Client: The target is an AfsR/SARP family transcriptional regulator from Actinomycetes, possibly just one domain of it.

Target sequence: MRFGVLGPLGVWTAEGEPVAVPEAKVRALLAVLLAHDGPVPTDRLVDDLWGAEPPGNPTNTVQTKVSQLRRAIGRELVTRGPAGYALAADADAVDAHRFRRLVAQARATG

Starting antibody Fv: VH: QVQLQESGPGLVKPSQTLSLTCSFSGFSHSFSGMGIGWIRQPSGKGLEWLAHIYGDDEKFYNPSLKSRLTISKDTSKNQVSLKITSVTAADTAVYFCARIPIGIGSFSDWGQGTLVTVSS VL: DIQMTQSTSSLSASVGDRVTITCRASQDISDQLSWYQQKPGKAVKLLIYYASNLHSGVPSRFSGSGSGTDYTLTISSLQQEDFATYFCLQTDTDLDTFGQGTKLEIK

A model of the two together, with the target as the first chain:
């Protein structure tokens, strides 16, 4: 899977085929996980996704959105541990991370 | 050419355990990241989801039947199995297995189904 | 438990008609809904996933719409081969639920 965050959120297979992530909160969850360099605690996800207006059962609602994301992009790409949820994506699979690396590489050779 | 084939006993006596096997083939990628599930249909009635299992071995069961269901996989044989304990006539149905591929989030490929009759 | 209701159990129509089949969820299911076609003697066929996405190989006369709790399958011009039973399925959680089914009969 490859991920684009420099423009509108995008998801593609390695072959370049678009992948549907159909629900706005599921897309927001993906964006939050992409923006972090490690696990994001559940309470932080609640804050990031709903702010001052959390759902009635926040932990259960996060679990539901994680389940939907896993079905859309693959279960192995969304991991859960004691410290929260993380996206297990290669840095070069994310356009923002790849762009930063290419800029750093160009400066080192100049 | 994704293919799924159910196999089962055909006839089971009440109070026994019903064992079903789904054999699958025709895909070039691992079972990882996708799911296999079981759905049944009593004669003249609707579809009832029973259970599904993902390649990471996480399992989900219909809450109304959970105490009687066990789903498992055998990766070396490309098989997923379902056991239903303490069967009654209410368990008489056609049993289907179906695949949950990545990116679709629903049962895209179904087997033809196998009839199981619970009778004395 | 999320309940799925297909209020019409049987529907009669003629070839060429526009047909709509509805499905209502007991709570918001966030477009996590699919539609299936079942014909006697044939494998169950996925028609629509994520409420509105047409599955590969499904004729373009089939479409899905709706959001939240209310979803609709539309057949724009009914064909003889569309005589079947149609089911909706919610997959909002990993505890899936089918609707009761709507049997479409040709007049």
């Amino acid at each position: 899977m490859r991920f684009g965050v420099l423009g509108p959120l995008g998801v593609w297979t390695a072959e370049g085929e678009p992948v549907a992530v159909p629900e706005a909160k599921v897309r927001a969850l993906l964006a939050v996980l992409l923006a972090h360099d490690g696990p994001v605690p559940t309470d932080r996800l609640v804050d990031d996704l709903w702010g001052a207006e959390p759902p009635g059962n926040p932990t259960n609602t996060v679990q539901t959105k994680v389940s939907q994301l896993r079905r859309a992009i693959g279960r192995e790409l969304v991991t859960r541990g004691p410290a929260g949820y993380a996206l297990a994506a290669d840095a070069d699979a994310v356009d923002a991370h790849r762009f930063r690396r290419l800029v750093a590489q160009a400066r080192a050779t100049g | 050419q994704v293919q799924l084939q159910e196999s089962g006993p055909g006839l089971v006596k009440p109070s026994q355990t019903l064992s079903l096997t789904c054999s699958f083939s025709g895909f070039s990628h691992s079972f990882s990241g996708m799911g296999i599930g079981w759905i049944r249909q009593p004669s003249g009635k609707g579809l009832e989801w029973l259970a599904h299992i993902y390649g990471d071995d996480e399992k989900f069961y219909n809450p109304s039947l959970k105490s009687r269901l066990t789903i498992s996989k055998d990766t070396s044989k490309n098989q997923v199995s379902l056991k239903i304990t303490s069967v009654t006539a209410a368990d008489t149905a056609v049993y289907f297995c179906a695949r949950i591929p990545i990116g679709i989030g629903s049962f895209s490929d179904w087997g033809q189904g196998t009839l199981v009759t619970v009778s004395s | 438990d999320i309940q799925m209701t297909q209020s019409t159990s049987s529907l009669s129509a003629s070839v060429g008609d526009r047909v709509t089949i509805t499905c209502r969820a007991s709570q918001d299911i966030s477009d996590q809904l699919s539609w299936y076609q079942q014909k006697p003697g044939k494998a169950v066929k996925l028609l629509i996933y994520y409420a509105s996405n047409l599955h590969s190989g499904v004729p373009s006369r089939f479409s899905g719409s709706g959001s939240g709790t209310d979803y609709t399958l539309t057949i724009s011009s009914l064909q003889q081969e569309d005589f079947a039973t149609y089911f909706c399925l919610q997959t909002d959680t990993d505890l899936d639920t089918f609707g009761q089914g709507t049997k479409l009969e040709i007049k």

Consultant: All structures and outcomes here are computed, so the verdicts reflect predicted interfaces and not measured affinities.

Client: Numbering each chain sequentially, what happens with heavy-chain G33N and light-chain Y50M?

Consultant: The mutant scores below the parent sequence. Heavy-chain Gly33 grazes target Arg75 and Glu76, while light-chain Tyr50 rests against target Ala20 and Pro22. The mutant cannot be placed reliably, so its contacts are unknown. Methionine may be a poor substitute for a flat ring against proline, or asparagine may crowd the glycine site.

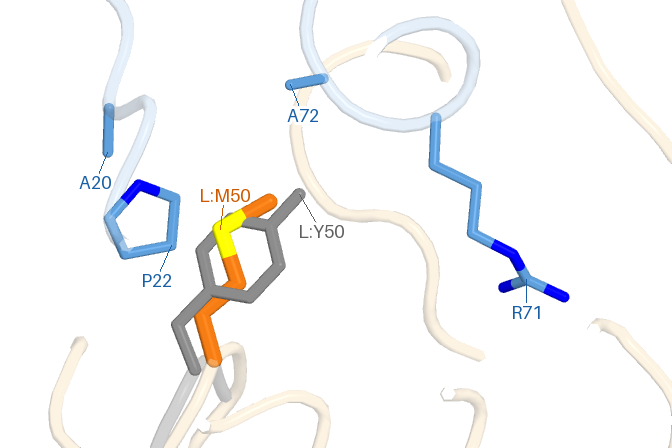
Light-chain Y50M near target Ala20 and Pro22, with the old side chain gray, the new one orange and target residues blue. Dashes in these pictures mark polar contacts in a single prediction; the text goes by what most predictions agree on, which may be fewer bonds.

Client: What about light-chain D94N and D96L?

Consultant: Computed binding goes down sharply. Both CDR-L3 aspartates form salt bridges with target Arg71, and Asp94 also hydrogen-bonds to target Ser67. No dependable binding geometry emerges for the mutant. Removing both negative charges probably leaves the arginine poorly compensated.

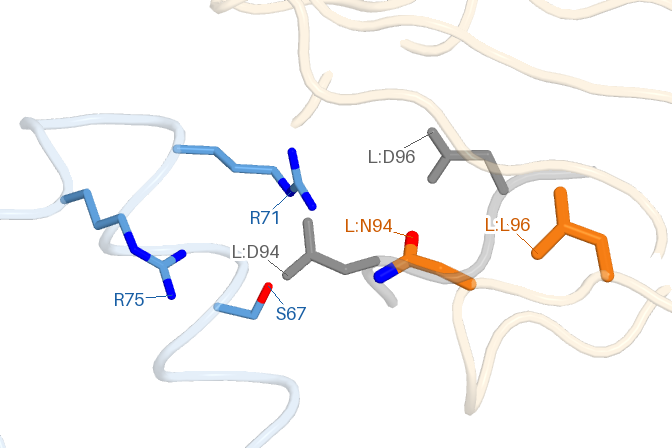
Light-chain D94N and D96L with target Ser67, Arg71 and Arg75.

Client: And heavy-chain I104Y with light-chain Q32N?

Consultant: That pair is disfavored by the calculation. Heavy-chain Ile104 has no consistent target contact, and tyrosine there only brushes target Arg71. Light-chain Asn32 lies against target Gln68, as the longer glutamine does. These small contact differences do not explain the drop.

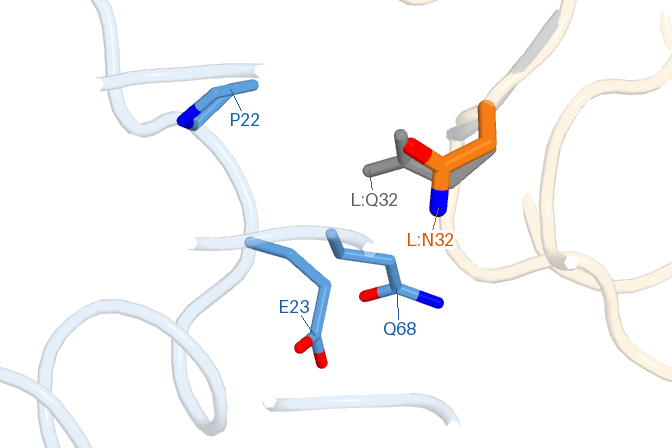
Light-chain Q32N with target Pro22, Glu23 and Gln68.

Client: How do heavy-chain I102P and G103M fare?

Consultant: They make a much poorer predicted binder, with no trustworthy placement. In the parent's CDR-H3, Ile102 sits against target Ile73 and Gly74, and Gly103 makes a backbone-to-backbone hydrogen bond with target Arg71. Proline restricts the backbone and methionine adds bulk, so either could spoil that close approach.

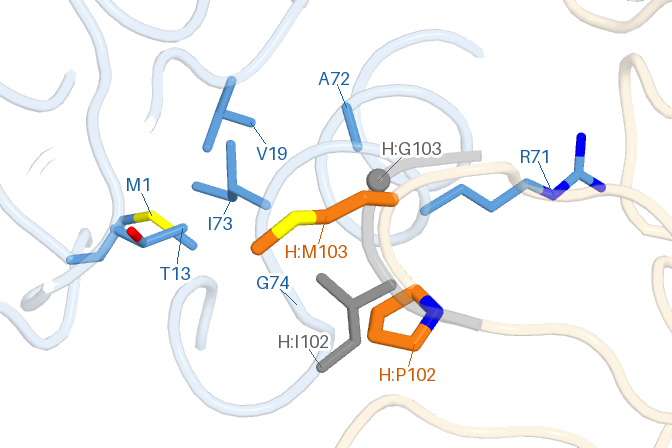
Heavy-chain I102P and G103M beside target Arg71, Ala72, Ile73 and Gly74.

Client: What do heavy-chain D56E and light-chain N53D do?

Consultant: Computed binding is essentially unchanged, and the parent stays. Heavy-chain Asp56 forms a salt bridge with target Arg75, whereas the longer glutamate lies against the like-charged target Glu76. Heavy-chain Tyr54 and Gly103 lose their hydrogen bonds to target Arg71, but light-chain Asp94 gains a salt bridge with Arg75, perhaps compensating. Light-chain residue 53 skims target Ala20 either way.

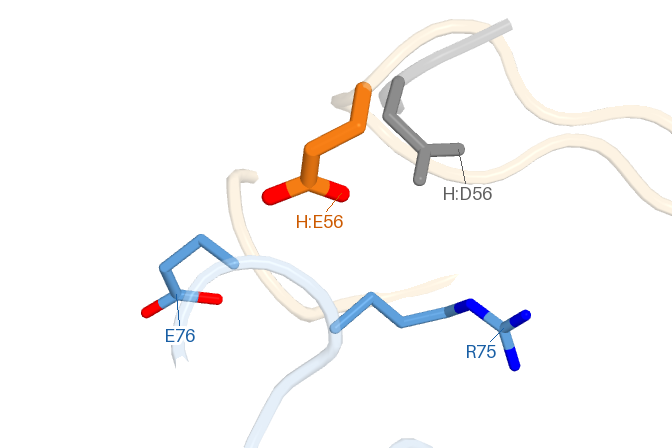
Heavy-chain D56E with target Arg75 and Glu76.

Client: What is the result of light-chain T91G and D92V?

Consultant: The combination is computed to be unfavorable, and its position on the target is uncertain. Light-chain Thr91 leans on target Arg71, and Asp92 hydrogen-bonds to target Gln68 through both backbone and side chain. Glycine removes packing surface and valine has no polar side chain, so both are plausible causes.

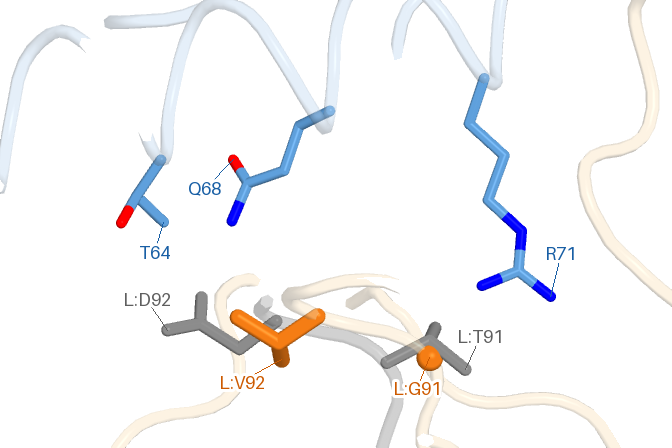
Light-chain T91G and D92V with target Thr64, Gln68 and Arg71.

Client: How about heavy-chain G103L with light-chain D94H?

Consultant: This mutant scores far below the parent, and its contacts cannot be assigned with confidence. Leucine adds bulk where heavy-chain Gly103 meets the backbone of target Arg71. Histidine removes the light-chain carboxylate that engages target Ser67 and Arg71. Either could account for the loss.

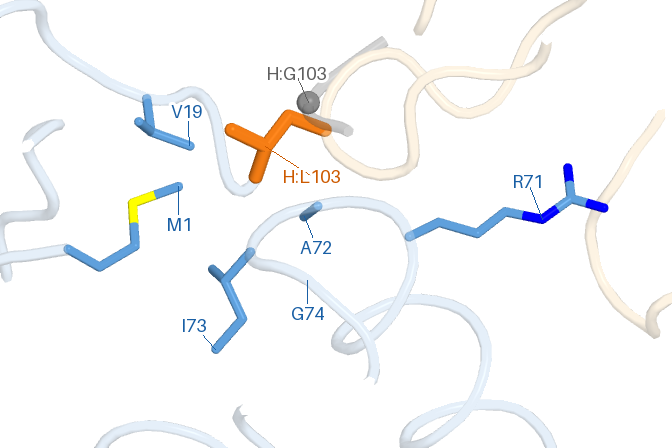
Heavy-chain G103L, laid onto the parent's pose, near target Arg71, Ala72, Ile73 and Gly74.

Client: And heavy-chain I102Q with light-chain D94E?

Consultant: The calculation rates it about level with the parent, which is retained. Heavy-chain Gln102 keeps isoleucine's contact with target Ile73 and Gly74 and adds a hydrogen bond to the Ile73 backbone, though heavy-chain Asp56 no longer nestles against target Arg75. Light-chain Glu94 preserves the bonds to target Ser67 and Arg71, suggesting that a longer acid is acceptable there.

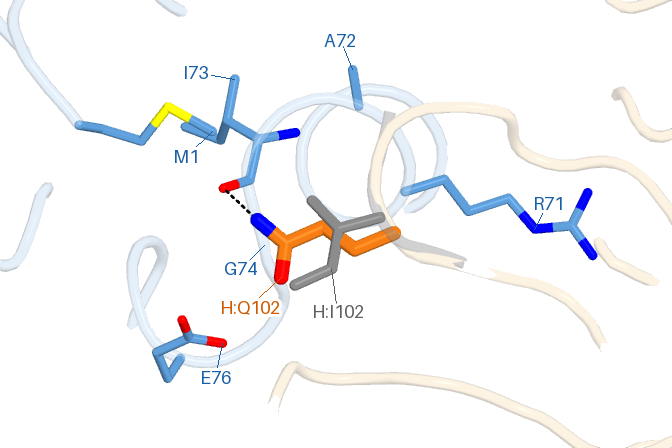
Heavy-chain I102Q with target Ile73, Gly74 and neighboring residues.

Client: What comes of heavy-chain Y54W and I100L?

Consultant: Computed binding goes up substantially, and this becomes the parent sequence. In CDR-H2, Tyr54 hydrogen-bonds to target Arg71 and lies against target Arg75. Tryptophan gives up that bond but presses against both arginines, and its broad ring plausibly suits their long chains and flat, charged ends.

Heavy-chain Leu100 just reaches Arg71, where isoleucine has no regular contact. Light-chain Thr93 also gains contact with target Thr64 and a backbone hydrogen bond to Arg71. Tryptophan looks the likelier contributor, but the substitutions are not separated.

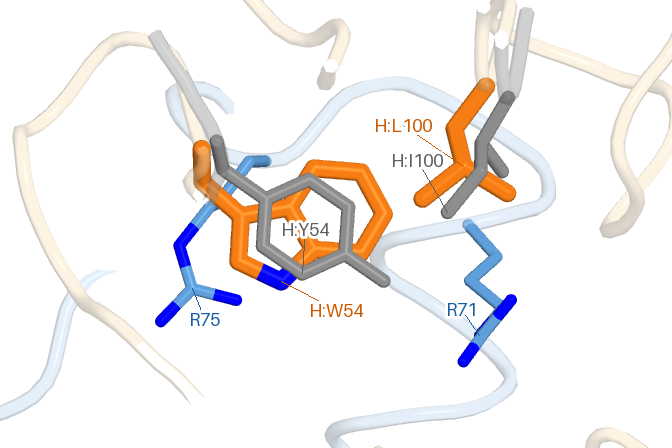
Heavy-chain Y54W and I100L with target Arg71 and Arg75.

Client: What happens with light-chain S30K and D96W?

Consultant: They are strongly disfavored by the calculation, and no reliable complex results. Light-chain Ser30 touches target Glu23 and hydrogen-bonds to target Lys65, so lysine could bring like charges together. Tryptophan replaces the acid of the Asp96 salt bridge to target Arg71 with a bulky neutral ring.

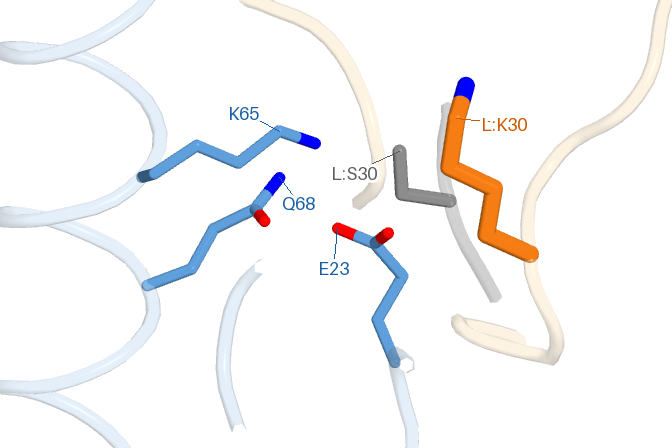
Light-chain S30K with target Glu23, Lys65 and Gln68.

Client: What about heavy-chain D56L and G103P?

Consultant: The result is a far poorer predicted binder. Heavy-chain Leu56 loses the salt bridge to target Arg75 and sits against target Glu76. Pro103, which lacks a backbone NH, contacts target Val19 in place of glycine's backbone bonds to target Arg71 and Ala72. Light-chain Asp94 switches its salt bridge from Arg71 to Arg75, suggesting a wider rearrangement.

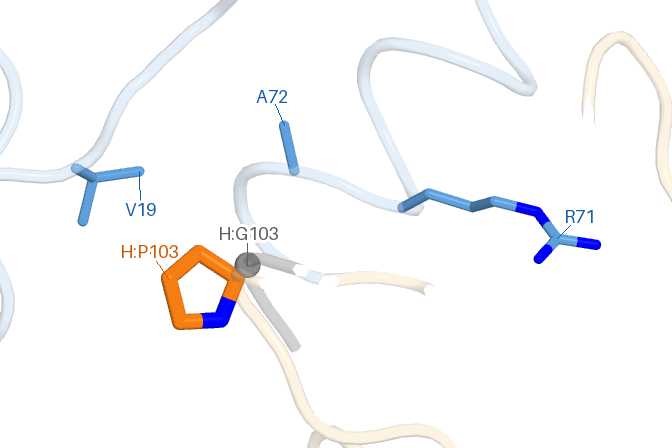
Heavy-chain G103P with target Val19, Arg71 and Ala72.

Client: How do heavy-chain F60L and light-chain Y50R compare?

Consultant: They score below the parent. Heavy-chain residue 60 only grazes target Arg75 in either form. Light-chain Arg50 keeps tyrosine's contact with target Pro22 but loses Ala20. Elsewhere, heavy-chain Trp54 comes away from target Arg71 and Asp56 from Arg75. Light-chain Asp94 gains bonds to target Ser67 and Arg75, apparently too little to compensate.

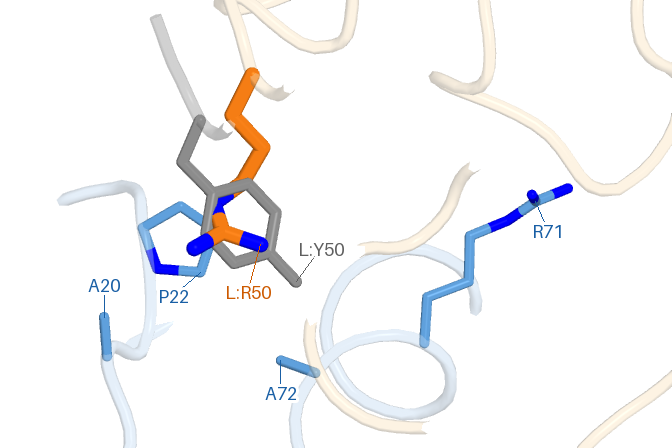
Light-chain Y50R with target Ala20, Pro22, Arg71 and Ala72.

Client: And heavy-chain I102H with light-chain D96E?

Consultant: Computed binding goes down. Heavy-chain His102 keeps contact with target Gly74 but loses Ile73, while light-chain Glu96 retains the salt bridge to target Arg71. Heavy-chain Asp56 and Glu58 fit less closely against target Arg75, although Glu58 gains a salt bridge with target Arg70. Keeping the charge is not enough here, perhaps because the packing suffers.

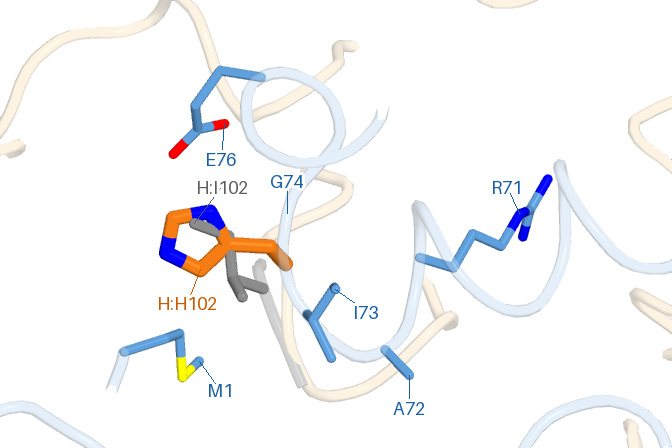
Heavy-chain I102H near target Ile73 and Gly74.

Client: What do heavy-chain G105A and light-chain D31N give?

Consultant: A better predicted binder, so both carry into the parent sequence. Heavy-chain Gly105 offers target Arg71 a backbone hydrogen bond, whereas alanine rests against it, possibly filling a small gap. Light-chain Asp31 brushes target Pro22, and asparagine has no lasting contact. Light-chain Thr93 loses target Thr64, and Asp94 loses its Arg71 salt bridge, so the contacts explain the gain only partly.

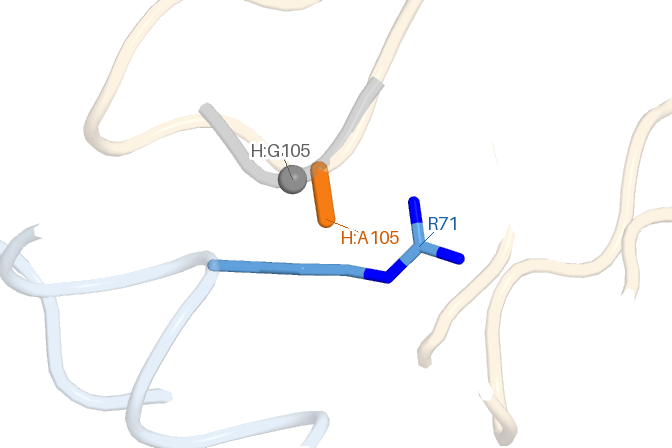
Heavy-chain G105A with target Arg71.

Client: How does the mutant with light-chain S30G and D94I do?

Consultant: It is computed to be highly unfavorable. Light-chain Gly30 loses serine's hydrogen bond to target Lys65 and merely skims Glu23. Ile94 loses the bond to target Ser67, making only glancing contact with it, Gln63 and Arg71. Light-chain Thr93 also loses its backbone bond to Arg71. This polar stretch of helix seems to need polar partners.

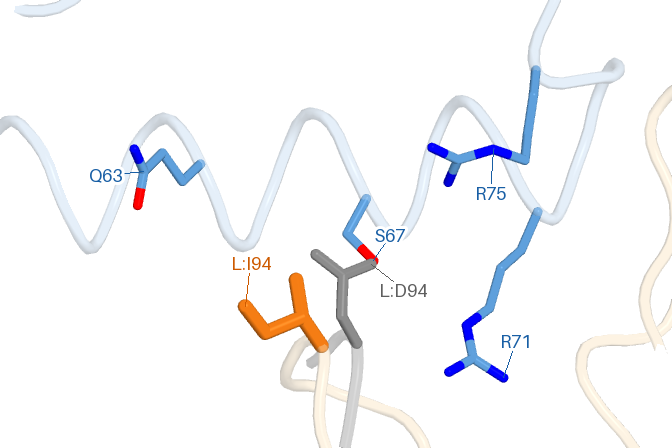
Light-chain D94I with target Gln63, Ser67, Arg71 and Arg75.

Client: What about light-chain Q32E and L95Y?

Consultant: The pair scores well below the parent. Light-chain Glu32 still lies against target Gln68, and Tyr95 loses leucine's faint contact with target Arg71. Light-chain Asp94 even regains its Arg71 salt bridge, so the contacts do not account for the size of the drop. Repulsion between Glu32 and nearby target Glu23 is one possibility.

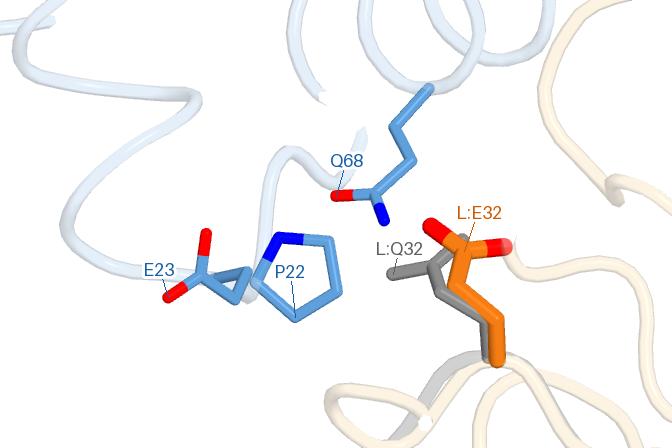
Light-chain Q32E with target Pro22, Glu23 and Gln68.

Client: And heavy-chain W54Y with light-chain D94N?

Consultant: Computed binding goes down steeply, leaving no credible placement. Returning to tyrosine shrinks the ring that covers target Arg71 and Arg75. Asparagine could in principle keep light-chain Asp94's hydrogen bond to target Ser67, but it removes a negative charge near those arginines. Both substitutions may contribute.

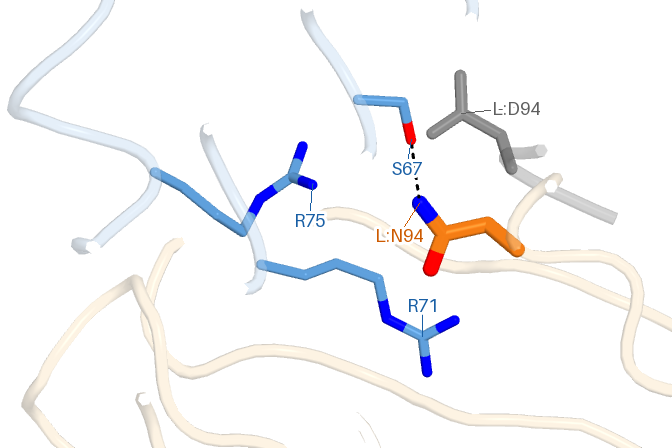
Light-chain D94N with target Ser67, Arg71 and Arg75.

Client: Which design comes out best overall?

Consultant: The one with heavy-chain Y54W, I100L and G105A and light-chain D31N. It scores far above the start, and its predicted interface is moderately confident.

Final sequence: VH: QVQLQESGPGLVKPSQTLSLTCSFSGFSHSFSGMGIGWIRQPSGKGLEWLAHIWGDDEKFYNPSLKSRLTISKDTSKNQVSLKITSVTAADTAVYFCARLPIGIASFSDWGQGTLVTVSS VL: DIQMTQSTSSLSASVGDRVTITCRASQDISNQLSWYQQKPGKAVKLLIYYASNLHSGVPSRFSGSGSGTDYTLTISSLQQEDFATYFCLQTDTDLDTFGQGTKLEIK

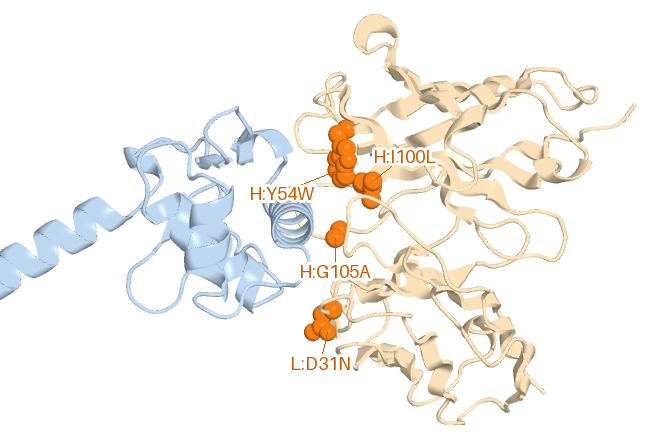
The whole final complex, with the target pale blue, the binder pale orange and side chains that differ from the start as orange spheres.

Client: What does this target want from a binder?

Consultant: The predictions favor surrounding target Arg71 and Arg75 with both packing surface and negative charge. In the best design, heavy-chain Trp54 spans the two, and heavy-chain Ala105 and light-chain Thr91 adjoin Arg71. Light-chain Asp96 pairs with Arg71, and heavy-chain Asp56 and Glu58 with Arg75.

They also favor glycine at heavy-chain 103 for a close backbone approach, and isoleucine or glutamine at heavy-chain 102 against target Ile73 and Gly74. On the light chain, they prefer an acid at 94 by target Ser67, Ser30 by Lys65, Gln32 and Asp92 by Gln68, and Tyr50 over Ala20 and Pro22.

The calculation disfavors mutants that replace heavy-chain Gly103 with a larger residue, remove the charge at light-chain 94 or 96, or give up the ring at light-chain 50. Because the substitutions come in pairs, each single-position preference remains an inference.